The starting design is a nanobody modelled against PII uridylyl-transferase from Pandoraea. It lies across a largely helical surface, with CDR3 reaching onto the neighbouring loops.

Target sequence: MHGCQLTFYTQQNHRHGHQPVAEWIMSEVRQLGIRGATLFVGTEGIDHVGKRHAARFFELAEQPIEVVLAITDEEAERLLDVIRAQRVHVFYTRFPIEFGMLGDG

Starting design: QWQLVESGGGLVQAGGSLRLSCTASGFTVSSNYMAWYRQTAGNEREWVAFIKRDGSIAYAKSVKGRFTISRDNAKNTVYLQMNSLKPEDTAVYYCATFGRPDPWTPSKTYWGQGTPVTVSS

The binder's aromatic residues Y33, W47, F50 and F98 cover a patch that includes target L32, I34, V82 and A85. Around them, binder K52 forms a salt bridge with target E28, while Y37 and D54 hydrogen-bond to target D81 and Q31, respectively. CDR3 adds hydrogen bonds to target L32, G33, R35, E74, E75 and R78. All structures and outcomes described here are computed, not measured.

As a variant of the starting design, D54H with R100E is a weaker predicted binder. D54 hydrogen-bonds to target Q31, and R100 to the backbone of target G33. Glutamate might be expected to suit the nearby target R35, but the candidate has no reliable pose, and the two substitutions cannot be judged separately.

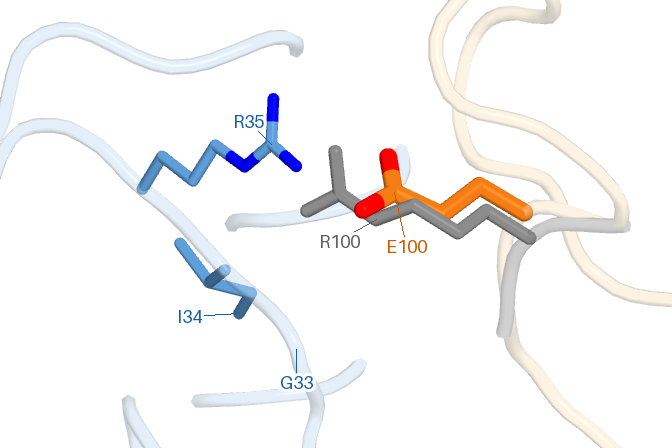
R100E, overlaid on the earlier pose beside target G33, I34 and R35, with the old side chain gray, the new one orange and target residues blue. The close-ups each come from a single predicted structure, whose polar contacts are dashed; the discussion ignores those that don't recur across predictions.

With F98W and P106K in place, the target is predicted to be engaged worse than by the current lead, still the starting design. F98 fits among target L32, I34, E74, E75 and R78, and P106 rests on target M1 and T72. The new contacts are uncertain, but a larger ring could crowd the first site, and lysine could loosen the loop at the second.

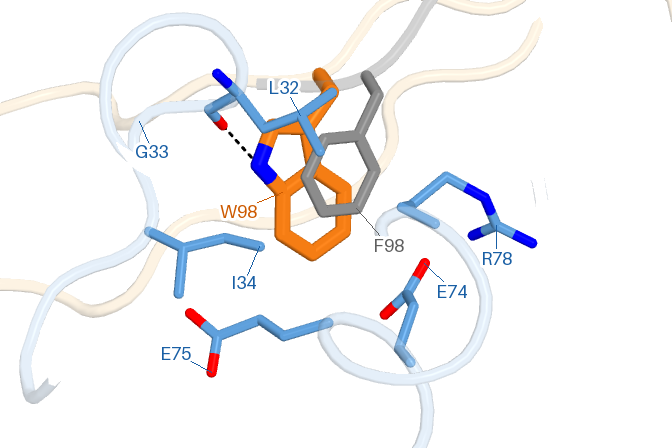
F98W among target L32, G33, I34, E74, E75 and R78.

When D102N is put into the binder, predicted affinity roughly holds. Neither side chain makes a lasting target contact, which suggests that this CDR3 charge matters little. The substitution is not kept.

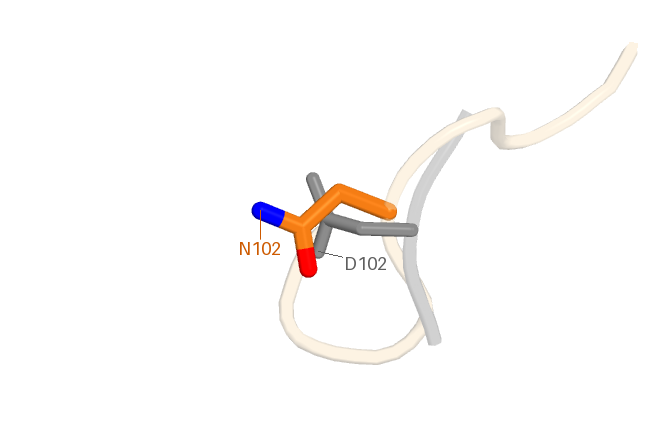
D102N, with no target residue close enough to draw.

Bearing R53K and P106G, the binder is expected to bind less strongly. R53 only grazes target R30 and Q31, while P106 lies against target M1 and T72. Glycine removes the ring and frees the backbone, a plausible cost, although the pose is unresolved and R53K may also contribute.

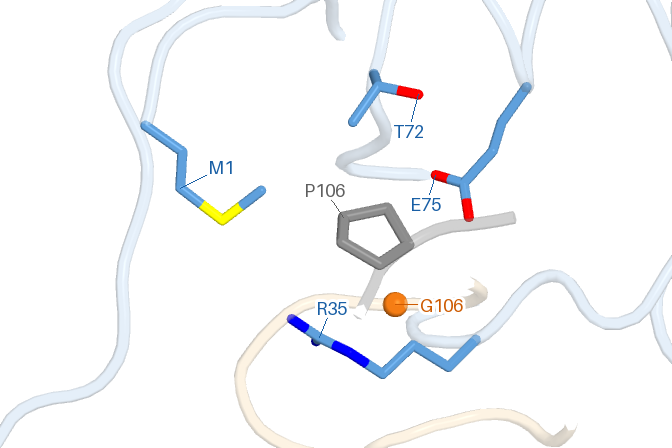
P106G near target M1, R35, T72 and E75.

In the S107D variant, modelled recognition is poorer than in the current lead. S107 hydrogen-bonds to the backbone of target L32 and G33 and, through its own backbone, to target E75. No dependable pose emerges, but aspartate is probably a poor fit, being larger, unable to donate a side-chain hydrogen bond and charged like E75.

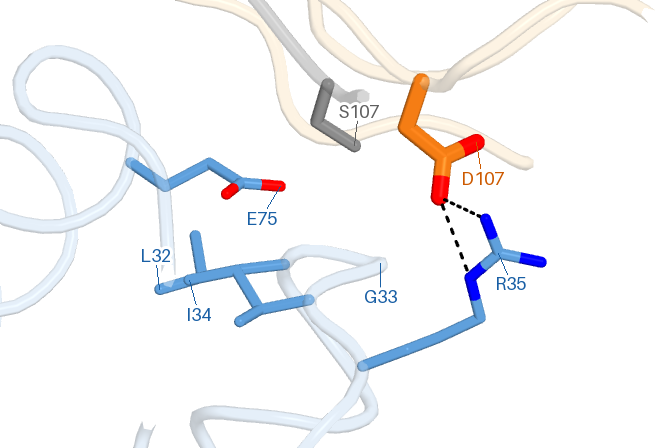
S107D beside target L32, G33, I34, R35 and E75.

As a variant of the current lead, K52H is predicted to be about equally effective, and it is not kept. The salt bridge to target E28 becomes a hydrogen bond, and the histidine ring settles against target Q31 and L32. This packing may offset the lost charge pairing and the loss of contacts from binder F50 to target A85 and binder S107 to target G33.

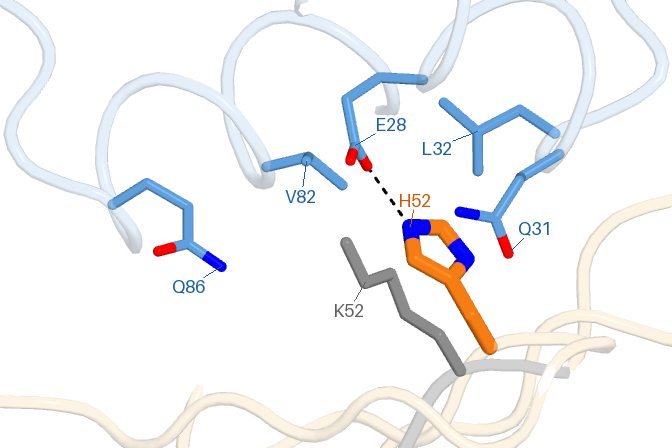
K52H with target E28, Q31, L32, V82 and Q86.

With N32L and T105S in place, the modelled binder engages the target better, and this candidate becomes the current lead. Neither binder position has a steady target contact before or after. Elsewhere, R100 gains packing against target G33, and S107 against target E75. An indirect adjustment of the loops is plausible, but neither substitution can be credited alone.

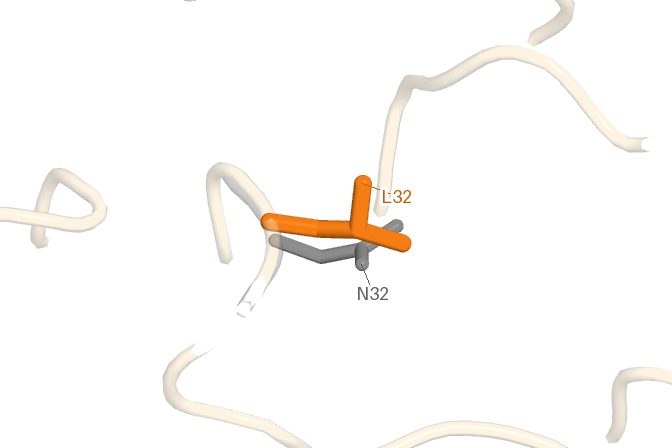
Binder substitution N32L, with no target residue within drawing range.

When Y59N is put into this new lead, predicted affinity falls sharply. Y59, in CDR2, only brushes target R87, and the candidate cannot be placed with confidence. So slight a contact does not explain so large a loss.

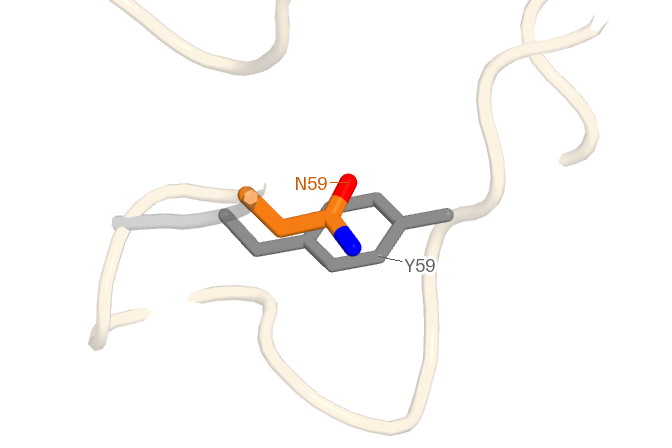
Y59N, with no target residue near enough to show.

Bearing R100D, the binder is computed to bind less strongly. R100 hydrogen-bonds to the backbone of target G33 and lies along G33 and R35, whereas aspartate holds no steady contact. Binder S107 also loses its bonds to target L32 and G33 and its packing on E75. Arginine's reach and hydrogen bonding apparently outweigh any repulsion from target R35.

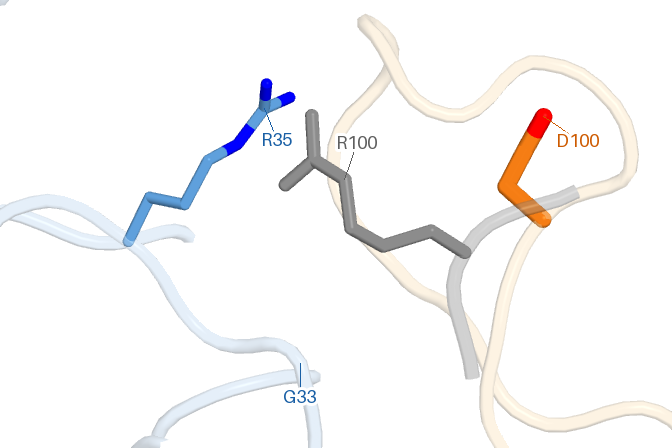
R100D beside target G33 and R35.

In the variant combining A58V and Y59V, predicted recognition is poorer than in the current lead. V58 packs against target Q86, which alanine hardly reaches, while V59 gives up the light touch on target R87. CDR2 gains hydrogen bonds to target Q31 and Q86, but F98 loses target I34 and R100 loses target G33. The CDR2 gains seem not to repay the CDR3 losses.

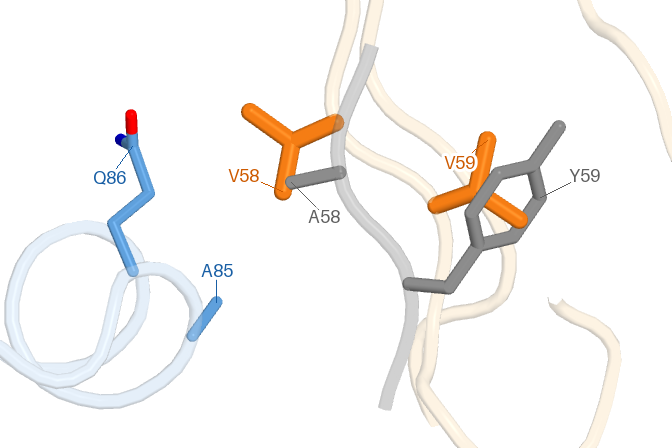
A58V and Y59V near target A85 and Q86.

As a variant of the current lead, F50P is a far stronger predicted binder, and it is carried forward. F50 covers target V82 and A85, yet proline makes no lasting contact. Instead, framework residues Y37 and W47 gain packing against target D81. Removing the bulky ring may let the framework sit closer to the helix, even though binder E44 approaches the like-charged target E77 and R100 loses its packing on target G33.

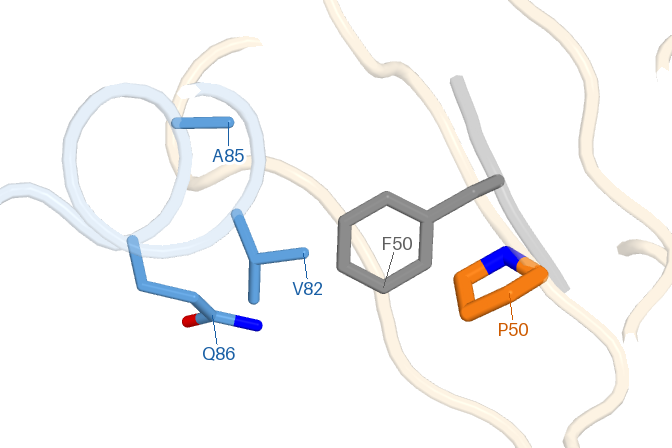
F50P opposite target V82, A85 and Q86.

With Y33L in place, the target is predicted to be engaged far worse than by the current lead. Binder Y33 lies against target Q31 and L32. Leucine yields no trustworthy pose, which suggests that hydrophobicity alone cannot replace the broad, flat ring.

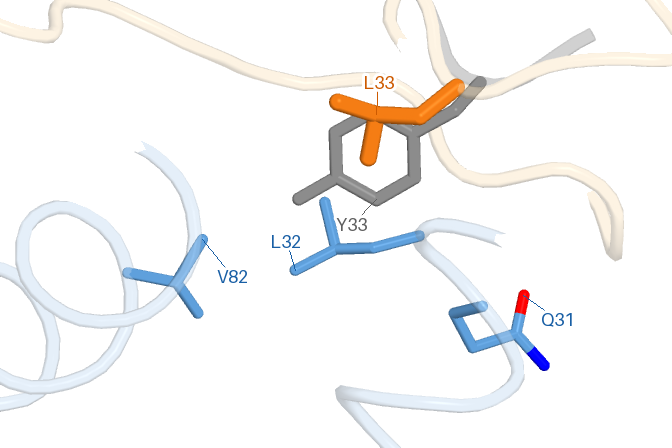
Y33L near target Q31, L32 and V82.

When K108R is introduced, computed affinity stays about level, and the current lead is retained. Both basic side chains merely skim target E74. Binder S107 loses its bond to target L32 and its packing on E75, with no evident net cost.

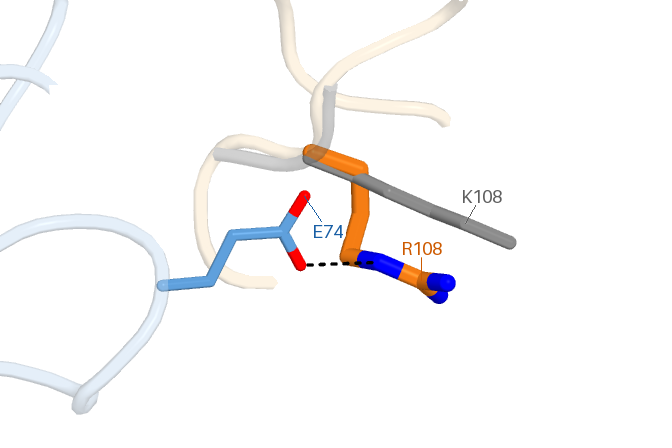
K108R beside target E74.

Bearing Y33I, the binder is expected to bind much less strongly. No reliable pose shows what replaces the tyrosine's contacts with target Q31 and L32. Like leucine, the branched isoleucine probably lacks the reach and shape to cover them.

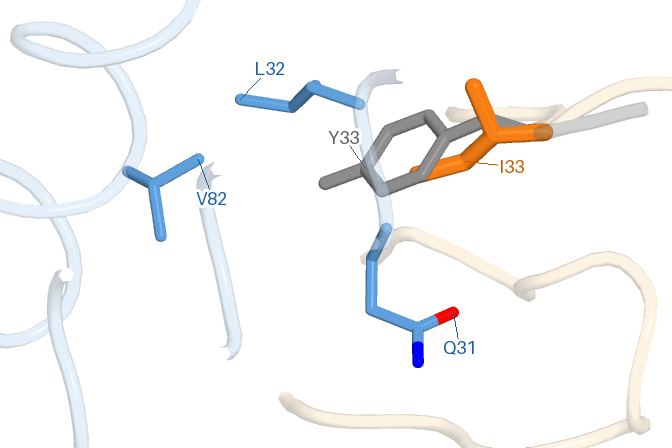
Y33I, overlaid on the earlier pose with target Q31, L32 and V82.

In the variant combining R53Y and D54P, modelled recognition is far poorer. In the current lead, R53 and D54 both pack against target Q31 and hydrogen-bond to it through their backbones, and D54 adds a side-chain bond. Neither replacement keeps a steady contact, and S107 loses its bonds to target L32 and G33. Proline lacks a backbone NH and may distort the turn, though its effect is not isolated.

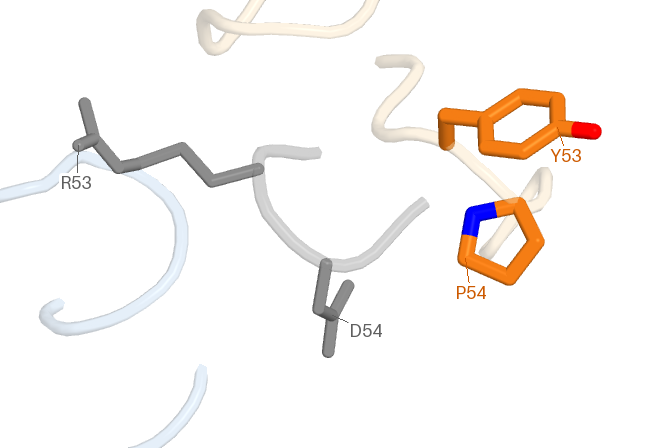
R53Y and D54P, with the old binder overlaid on the new pose and no target residue close enough to draw.

As a variant of the current lead, Y33N with R100S is a far weaker predicted binder. It replaces both the ring that covers target Q31 and L32 and the arginine that reaches target G33 and R35. The pose is uncertain, but the loss agrees with earlier candidates that shorten either side chain.

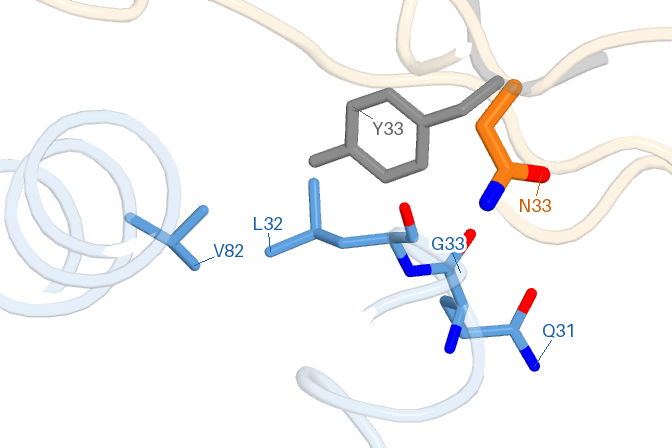
Y33N, overlaid on the earlier pose with target Q31, L32, G33 and V82.

With Y59N in place, now alongside P50, the target is predicted to be engaged better, and the substitution is kept. Tyrosine and asparagine both hydrogen-bond through their backbone to target Q86, and S107 loses its bond to target L32, so the contacts do not explain the gain. Only F50P distinguishes this from the earlier Y59N candidate, and it may reseat this region in a way that suits asparagine.

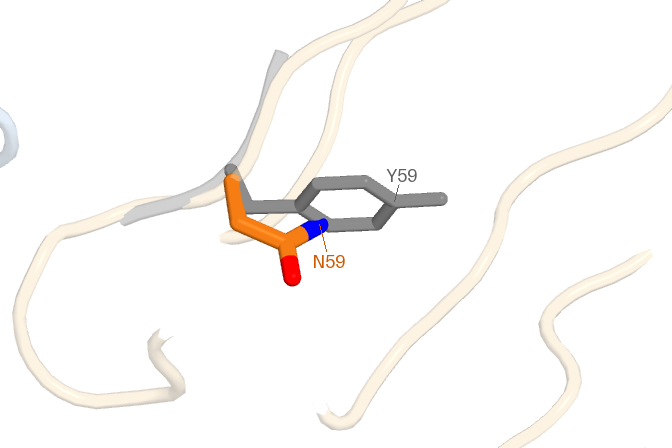
Y59N, with no target residue within drawing range.

The best design overall carries N32L, F50P, Y59N and T105S. It is predicted to bind far better than the starting design, with a confidently modelled interface.

Final design: QWQLVESGGGLVQAGGSLRLSCTASGFTVSSLYMAWYRQTAGNEREWVAPIKRDGSIANAKSVKGRFTISRDNAKNTVYLQMNSLKPEDTAVYYCATFGRPDPWSPSKTYWGQGTPVTVSS

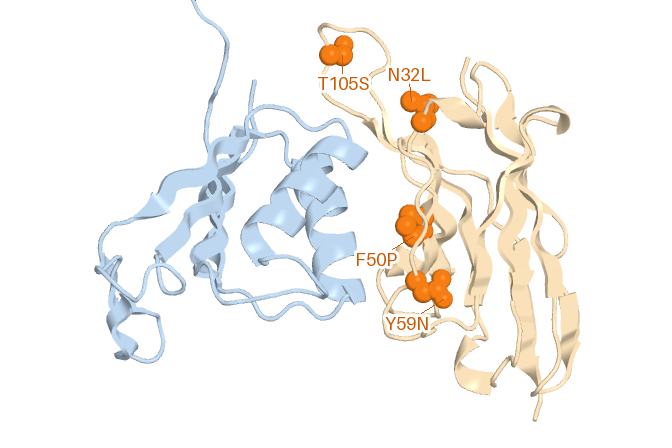
The final complex, with the target pale blue, the binder pale orange and side chains that differ from the start as orange spheres.

Against this target, the predictions favor aromatic cover of the helices: binder Y33 on target Q31 and L32, F98 on target L32, I34, E75 and R78, and Y37 and W47 on the helix bearing target D81. Polar contacts surround this core. Binder R53 and D54 hold target Q31, and either lysine or histidine at position 52 pairs with target E28. In CDR3, the favored residues are a long hydrogen-bond donor, R100, and a small one, S107, both directed at the target backbone, with P106 against target M1 and T72, and T109 bonded to target E74 and R78.

The predictions also favor proline over phenylalanine at binder position 50, asparagine at 59 only once that proline is present, and the pair N32L and T105S. They disfavor aliphatic replacements for Y33, acidic residues at 100 or 107, and the combined change R53Y and D54P. Conservative substitutions at the peripheral positions 102 and 108 make little predicted difference.